# Reshaping a nanobody against a Dokdonella PII-like signaling protein

The target was the PII-like signaling protein from Dokdonella: MRGMCLRFHFCEDPAEPGRPTHEWLLQHARSLGMPGASVFRAIAGFGRHGGLHEPRFGELPGSQPILVEFLLTEDDARRLVDSLAGEPVALAYARWPVEFGLVGGRS

The starting nanobody, numbered sequentially rather than by an antibody scheme, was: QVQLVESGGGSVQPGGSLRLSCVVSGYIDNIYSVGWFRQVPGKGLEWVSGIRWNGGSTYYADSVKGRFTISQDNAKNTVYLQMNSLKPEDTAMYYCAAVDLRDLGSRWRDYWGKGTQVTVSS

Here is the predicted structure of the unmutated complex.
């Protein structure tokens, strides 16, 4: 099926109080009926403000680079991005057209 | 545990209206949102509408936008779906479901009711 891959990029600070941004984003997307998402932790990265971000092992937590990726219909991708305009978040994202589907099993 | 009980289904002619109710009980302190899904026999679930629990934000599938209205009565822990201008395509079993802040990762569980039938026919 034709659709959109929608990928969000952001950093999280595990030491900050409250729910991690990726957990909130997954729950927000579920409340909109989105069919699924995957969360990835980058080994390293840097943002438009220039800092290098790496996961830290055995240390106090630092900023962690996170990706959250959705495979959606065009309408669902539009709905998700639009819904975020009313939220107190600023998430960088990329989107691109994709053909996706399920393989195997019986129809 | 969270429990959801739907009611308000029935039969109606095209153009008619029905109001579904979803009573939410149990350990509700961590509910993020409540939503409605529907299923025609032999087809997958289709998300219909959702509301942020006690937050007021509402969301609709394009197929029902402008015809259906979701709302909540906080005092009764009840979510309503007002369905107007019903079409034969709206015939389905309707389920309410909750998104819980504590259910993440590979052990996700949605809380679902048992459903209420809506039939739109001449």
């Amino acid at each position: 099926m034709r659709g959109m891959c929608l990928r969000f990029h952001f950093c999280e600070d595990p030491a900050e109080p409250g729910r991690p941004t990726h957990e909130w984003l997954l729950q927000h997307a579920r409340s909109l009926g989105m069919p699924g998402a995957s969360v990835f932790r980058a080994i390293a990265g840097f943002g438009r403000h220039g800092g290098l971000h790496e996961p830290r092992f055995g240390e106090l937590p630092g900023s962690q680079p996170i990706l959250v990726e959705f495979l959606l219909t065009e309408d669902d991708a539009r709905r998700l991005v639009d819904s975020l305009a009313g939220e107190p978040v600023a998430l960088a994202y990329a989107r691109w057209p994709v053909e996706f589907g399920l393989v195997g099993g019986r129809s | 545990q969270v429990q959801l009980v739907e009611s308000g289904g029935g039969s109606v002619q095209p153009g008619g209206s029905l109001r579904l109710s979803c009573v939410v009980s149990g350990y509700i302190d961590n509910i993020y949102s409540v939503g409605w899904f529907r299923q025609v026999p032999g087809k997958g679930l289709e998300w219909v509408s959702g509301i942020r629990w006690n937050g007021g934000s509402t969301y609709y599938a394009d197929s029902v936008k402008g015809r259906f209205t979701i709302s909540q009565d906080n005092a009764k822990n009840t979510v309503y779906l007002q369905m107007n201008s019903l079409k034969p395509e709206d015939t389905a079993m309707y389920y309410c479901a909750a998104v819980d802040l504590r259910d993440l990762g590979s052990r996700w569980r949605d809380y679902w009711g048992k459903g209420t039938q809506v039939t739109v026919s001449s």

All structures and mutation effects described here came from computer prediction, not from measurement.

## The CDRs along the target's helices

The first candidate carried the nanobody mutations Tyr59Gln and Leu101Ala, and its predicted affinity fell. In CDR2, Tyr59 had rested against the target's Leu32 and Ser83. In CDR3, Leu101 had touched target Arg19 and made backbone hydrogen bonds to it and Gln27. Both replacements removed nonpolar surface, a possible reason why no reliable pose emerged. The starting design remained the parent sequence.

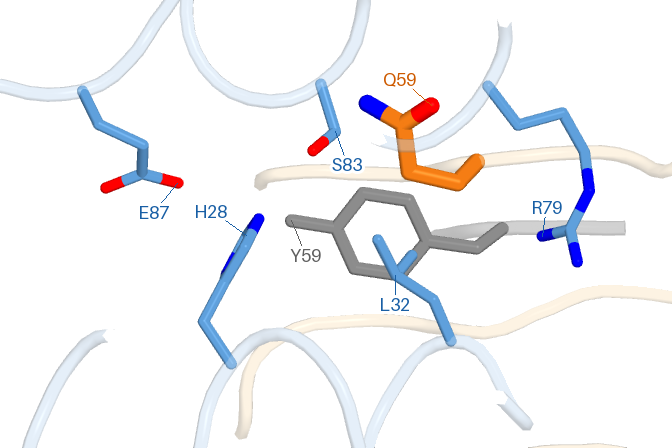
Tyr59Gln near target Leu32 and Ser83, with the old side chain gray, the new one orange and target residues blue. Here and below, any dashes link polar atoms that lie close in one sampled model; the text follows the consensus of the predictions, so the two can differ.

With Ser33Pro and Val99Ile, computed binding went down. Ser33 in CDR1 had only grazed target Ser31, while Val99 in CDR3 lay against target Gln27 and Arg30. Proline restricts the backbone and isoleucine needs more room, but the complex was too uncertain to show whether either mattered.

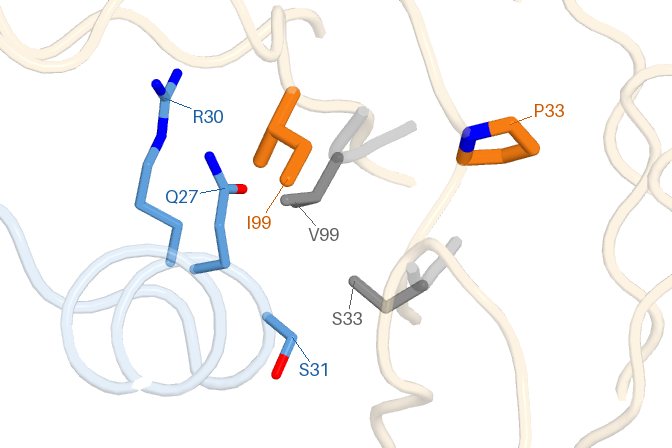
Val99Ile and Ser33Pro beside target Gln27, Arg30 and Ser31.

Ser33Lys with Tyr59Met was predicted to bind worse, and its placement was unresolved. Lysine put a long, charged chain where a small serine had sat near target Ser31. Methionine kept position 59 hydrophobic but may have covered target Leu32 less well than a flat ring.

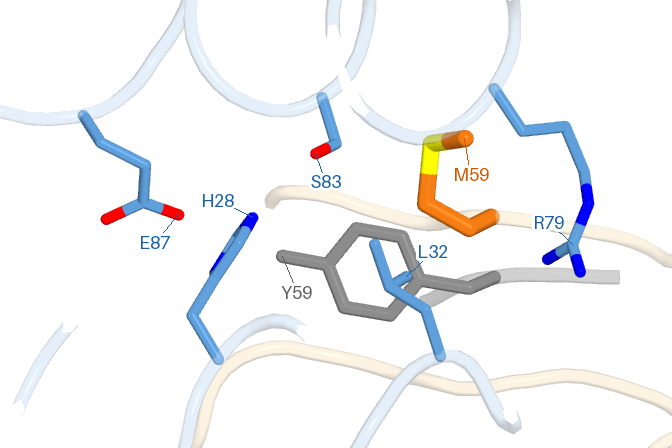
Tyr59Met among target His28, Leu32, Arg79, Ser83 and Glu87.

Combining Tyr32Phe, Ser33Asn and Val99Lys lowered predicted affinity. Tyr32 in CDR1 had lain against the target's Trp24, Gln27, His28 and Ser31, hydrogen bonding to Trp24 and His28. Phenylalanine lacked its hydroxyl, asparagine enlarged position 33, and lysine brought positive charge near target Arg30. Without a dependable pose, these effects could not be separated.

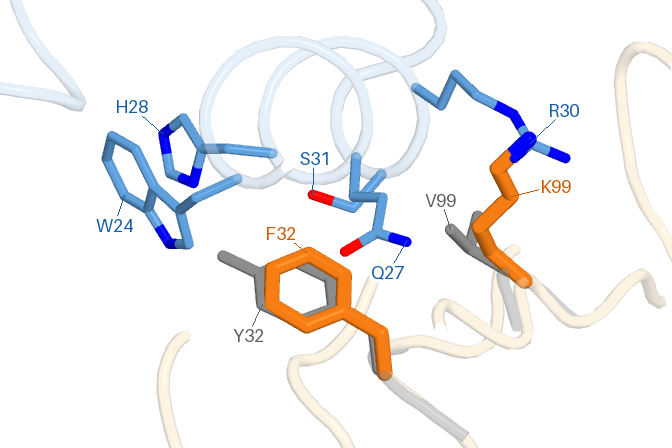
Tyr32Phe and Val99Lys laid onto the parent's pose, near target Trp24, Gln27, His28 and Arg30.

Tyr32Phe paired with Tyr59Trp raised predicted affinity. Phe32 gave up the tyrosine's hydrogen bonds and its contact with target Ser31, but still packed against Trp24, Gln27 and His28. The broader Trp59 covered target His28, Ser31 and Leu32, leaving Ser83. Elsewhere, nanobody Ser57 gained a hydrogen bond to target Glu87, and Leu101 lost its backbone bond to target Arg19. Aromatic packing may have outweighed the lost bonds, though neither mutation was tested alone. This candidate became the parent sequence.

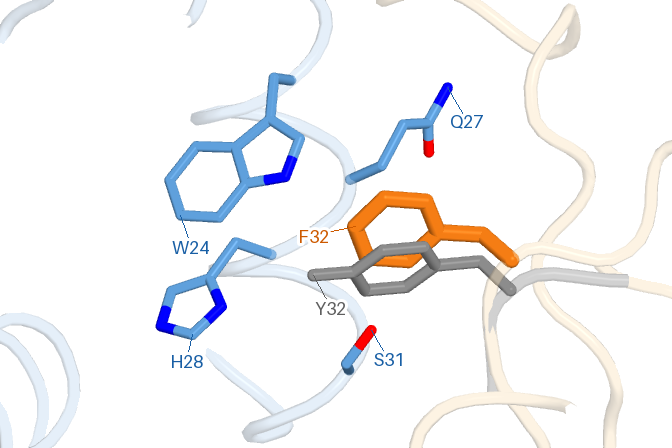
Tyr32Phe against target Trp24, Gln27, His28 and Ser31.

## Polar contacts around the aromatic residues

Computed binding dropped sharply with Arg52Asn, Trp59Tyr and Arg107Gly, and no trustworthy pose remained. Arg52 in CDR2 had formed a hydrogen bond to target His28 and a salt bridge with target Glu87, which short, neutral asparagine could not reproduce. Position 59 also returned to a smaller ring. Arg107 in CDR3 had no consistent target contact, although glycine could have loosened the loop.

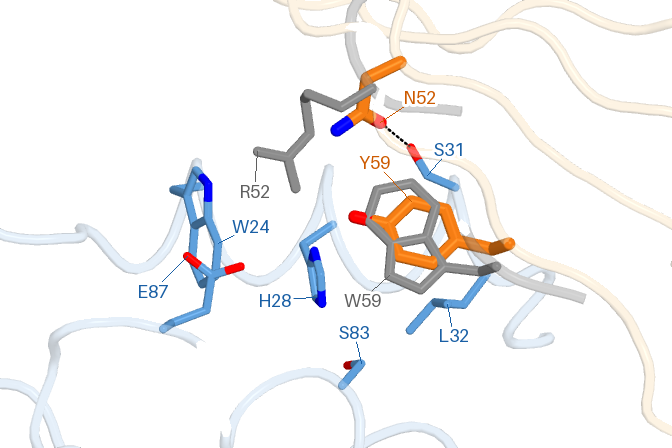
Trp59Tyr and Arg52Asn near target His28, Ser31, Leu32 and Glu87.

The candidate with Phe32Tyr and Val99Gln was predicted to bind much worse. It restored a hydroxyl to the ring beside target Trp24 and His28, and put a polar amide where valine had met target Gln27 and Arg30. Tyrosine had been accommodated in the starting design, and the uncertain complex left this loss unexplained.

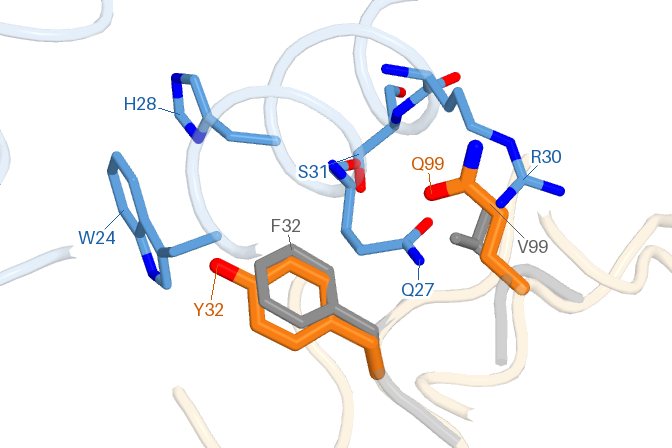
Phe32Tyr and Val99Gln laid onto the parent's pose, near target Trp24, Gln27, His28 and Arg30.

Asp103Leu and Asp110Ser together caused a large fall in predicted affinity. Both CDR3 aspartates had formed salt bridges with target Arg30, and Asp103 also made backbone hydrogen bonds to target Gln27 and Arg30. Neutral replacements removed both of these charged partners, plausibly explaining why the nanobody could no longer be placed with confidence.

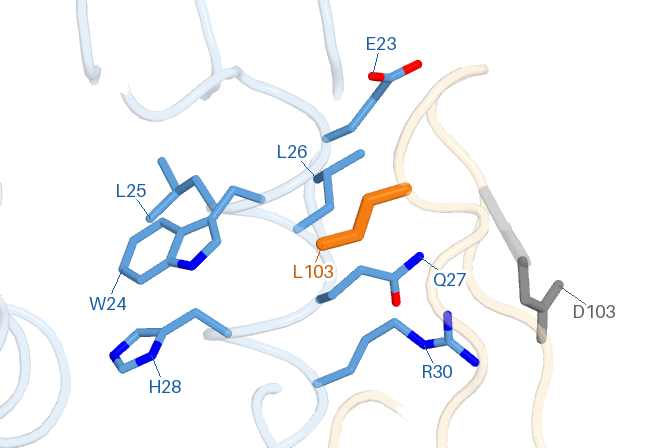
Asp103Leu laid onto the parent's pose, near target Glu23, Gln27 and Arg30.

For Gly50Ser with Asp110Gly, computed binding went far down, with no clear pose. Gly50 in CDR2 had only brushed target Ser31, and serine added little bulk. Glycine at 110 removed a salt bridge to target Arg30, which seemed the likelier cost.

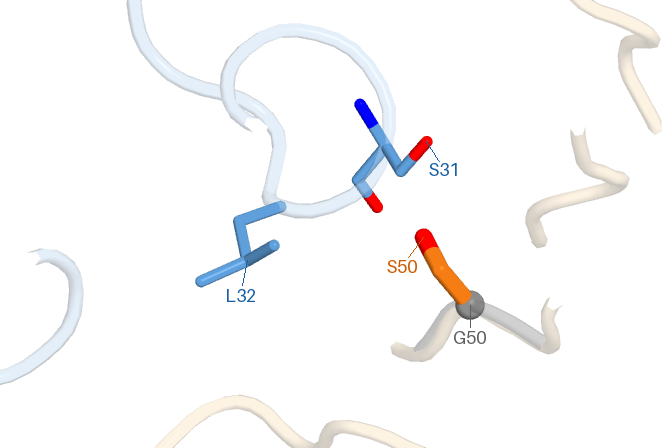
Gly50Ser laid onto the parent's pose, beside target Ser31 and Leu32.

Predicted affinity fell steeply with Phe32Tyr and Arg102Val, and the binding mode was uncertain. Arg102 in CDR3 had no stable target contact in the parent sequence, whereas Phe32 packed on target Trp24, Gln27 and His28. Two poor results with Tyr32 hinted that this parent suited phenylalanine better, but each involved a second mutation.

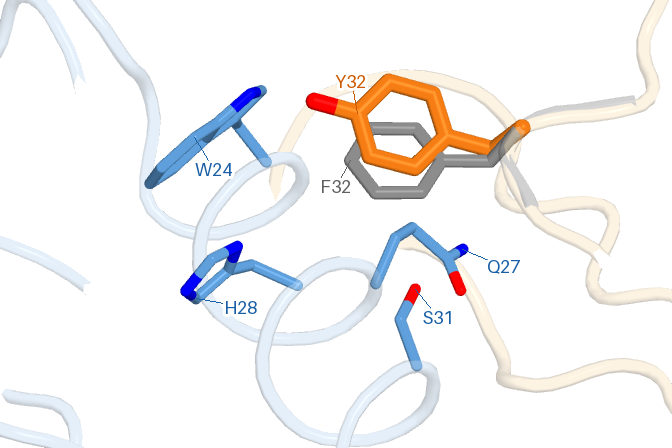
Phe32Tyr laid onto the parent's pose, against target Trp24, Gln27, His28 and Ser31.

Arg52Asn, Ser57His and Asp100Gln gave a candidate predicted to bind far worse, with no convincing pose. The first two replaced the nanobody's links to target Glu87, a salt bridge and a hydrogen bond. Asp100 in CDR3 had bonded to target Gln27 through the backbone, which glutamine could in principle preserve, so suspicion fell more on CDR2.

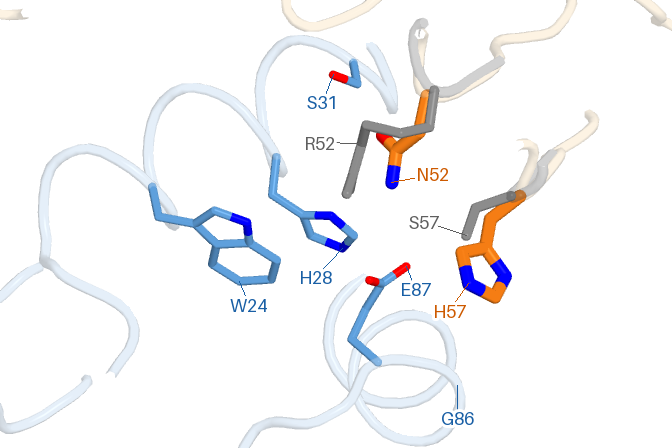
Arg52Asn and Ser57His laid onto the parent's pose, near target His28 and Glu87.

With Phe32Ser, Arg52Lys and Leu104Ser, computed binding fell heavily and the pose became unreliable. The serines stripped away the ring against target Trp24 and His28 and the CDR3 leucine against target Glu23. Lysine kept the charge at 52 but lacked arginine's broad guanidinium group, which may have helped it reach both target His28 and Glu87.

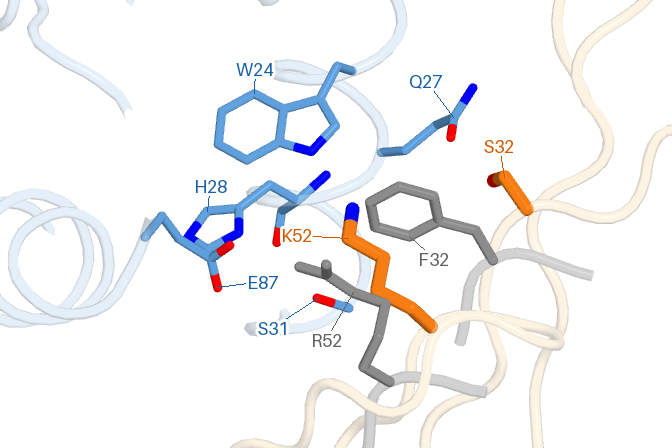
Phe32Ser and Arg52Lys near target Trp24, Gln27, His28 and Glu87.

## Position 50 and the CDR3 loop

Gly50Tyr and Leu101Met made computed binding go up. Where glycine had scarcely reached target Ser31, Tyr50 packed against His28, Ser31 and Leu32 and hydrogen bonded to His28, apparently filling unused space. Met101 kept the backbone bond to target Gln27 and added contact with Arg19.

Nearby, Trp59 gained packing and a backbone hydrogen bond at target Ser83, and framework Phe37 reached target Gly33. Framework Trp47 lost contact with target Gly33 and Arg79, and Ser57 lost its bond to target Glu87. Both mutations passed into the new parent sequence.

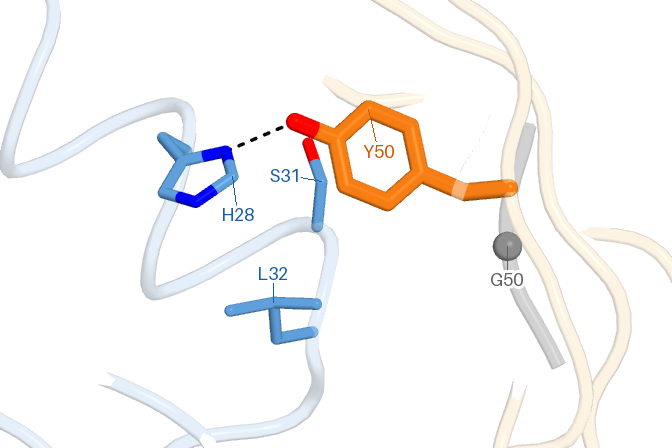
Gly50Tyr against target His28, Ser31 and Leu32.

Tyr50Gly with Met101Pro was predicted to bind worse. Glycine surrendered the ring's packing and its hydrogen bond to target His28. Pro101, which has no backbone NH, touched target Gln27 but lost the hydrogen bond to it and the contact with Arg19. Trp59 also left target Ser83. New contacts, including a bond from Arg52 to target His28, seemingly did not compensate.

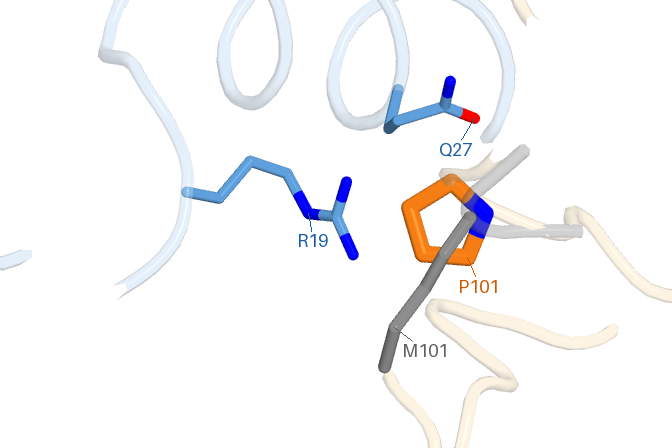
Met101Pro near target Arg19 and Gln27.

Predicted affinity rose with Val99Met, Asp100Tyr and Arg109Lys, all in CDR3. Val99 had touched target Gln27, Arg30 and Ser31, whereas Met99 packed only on Arg30. Tyr100 made a backbone hydrogen bond to target Gln27, which Asp100 had by then only skimmed. Position 109 had no lasting target contact before or after.

Trp47 regained target Gly33 and Arg79, and Arg52 bonded to target His28. Meanwhile Met101 lost its Arg19 contact and Gln27 bond, and Asp103 its salt bridge to target Arg30. This mixed exchange did not clearly explain the gain. The candidate became the parent sequence.

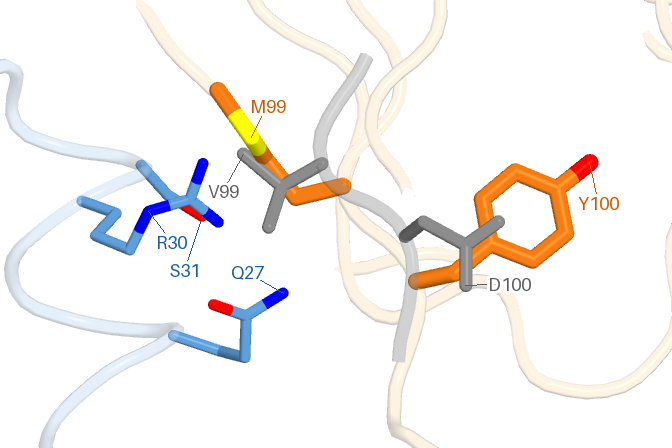
Val99Met and Asp100Tyr beside target Gln27, Arg30 and Ser31.

## The surfaces around target His28 and Arg30

Phe32Leu and Tyr50Glu sent computed binding far down, leaving no credible pose. Both rings had packed against target His28, and Tyr50 had also hydrogen bonded to it. Leucine offered no flat face, and glutamate brought a charge next to hydrophobic target Leu32, where it was probably costly to bury.

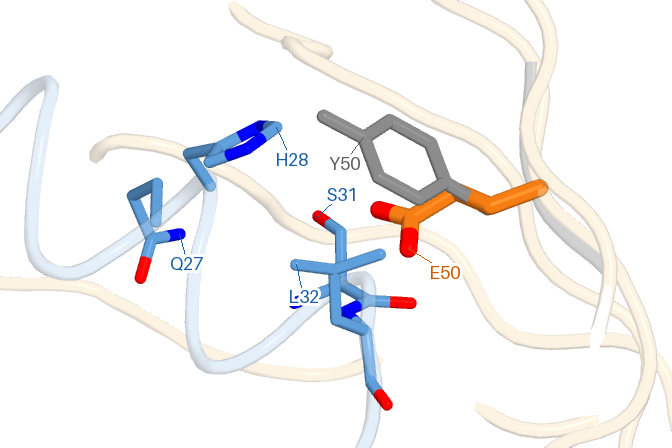
Tyr50Glu laid onto the parent's pose, near target His28, Ser31 and Leu32.

The pairing of Phe32Leu and Ser33Arg was predicted to bind much worse, and its orientation was unsettled. Besides removing the ring beside target Trp24, it replaced a serine that now hydrogen bonded to target Ser31. Arginine may have been too bulky for that spot.

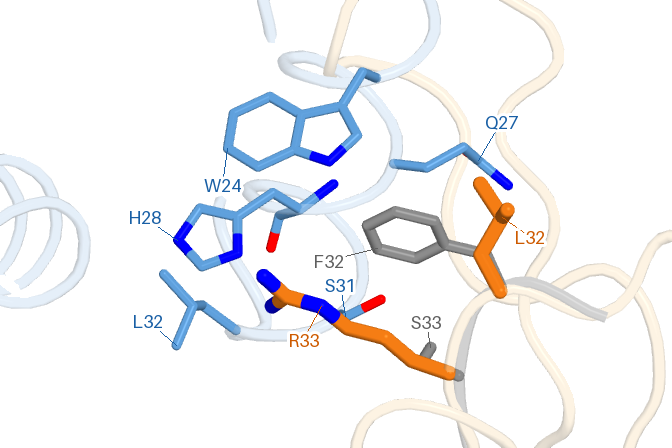
Phe32Leu and Ser33Arg laid onto the parent's pose, near target Trp24, His28 and Ser31.

Phe32Val with Tyr100Asn lowered predicted affinity greatly and yielded no secure pose. Valine was probably too short to span target Trp24, Gln27 and His28. Tyr100's bond to target Gln27 involved the backbone, so any cost of asparagine was harder to explain.

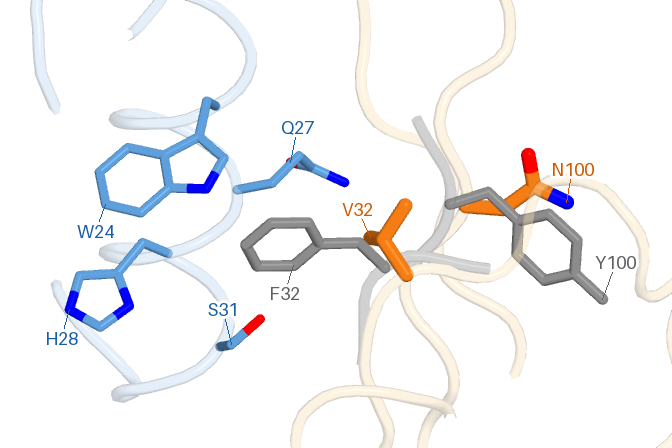
Phe32Val and Tyr100Asn laid onto the parent's pose, near target Trp24, Gln27 and His28.

With Ser57Asp and Asp110Asn, computed binding declined sharply and the complex was poorly defined. Ser57 had been in light contact with target Glu87, so aspartate risked repulsion. Asparagine kept the shape of Asp110 but removed the charge needed for its salt bridge with target Arg30.

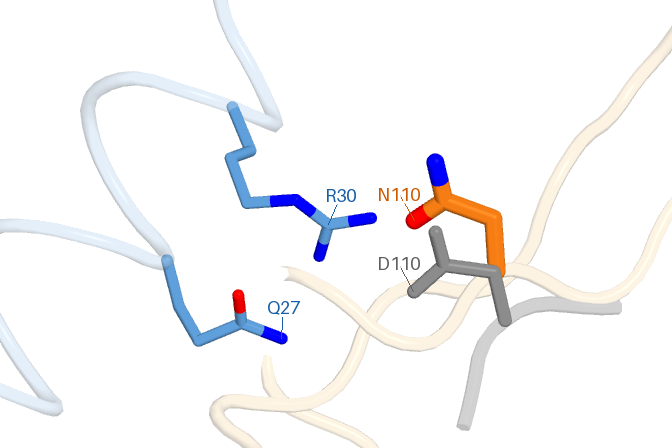
Asp110Asn laid onto the parent's pose, near target Gln27 and Arg30.

## The resulting interface

The best design carried Tyr32Phe, Gly50Tyr, Tyr59Trp, Val99Met, Asp100Tyr, Leu101Met and Arg109Lys. It was predicted to bind far better than the start, with a moderately confident interface.

Its sequence was: QVQLVESGGGSVQPGGSLRLSCVVSGYIDNIFSVGWFRQVPGKGLEWVSYIRWNGGSTWYADSVKGRFTISQDNAKNTVYLQMNSLKPEDTAMYYCAAMYMRDLGSRWKDYWGKGTQVTVSS

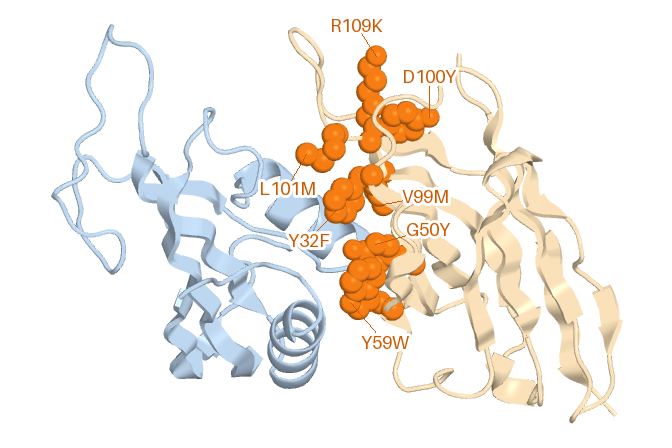
The whole final complex, with the target pale blue, the nanobody pale orange and side chains that differ from the start as orange spheres.

The predictions favored aromatic coverage of the target helix from Trp24 to Leu32. Nanobody Phe32 covered Trp24, Gln27 and His28, while Tyr50 and Trp59 shared His28 and Leu32. Framework Phe37 and Trp47 extended the contact to target Gly33, and CDR3's Met99, Met101 and Trp108 packed along target Glu23, Leu26, Gln27 and Arg30.

They also favored complementary polar partners: nanobody Arg52 for target Glu87 and His28, Asp110 for target Arg30, and a small Ser33 for target Ser31. In the final model, Arg102 also paired with target Glu23.

Because mutations always came in groups, the lessons for single positions remained inferences. The predictions argued against nonaromatic residues at 32 and 59, glycine or glutamate in place of Tyr50, replacing Ser33 or Arg52, and removing the negative charge at 110.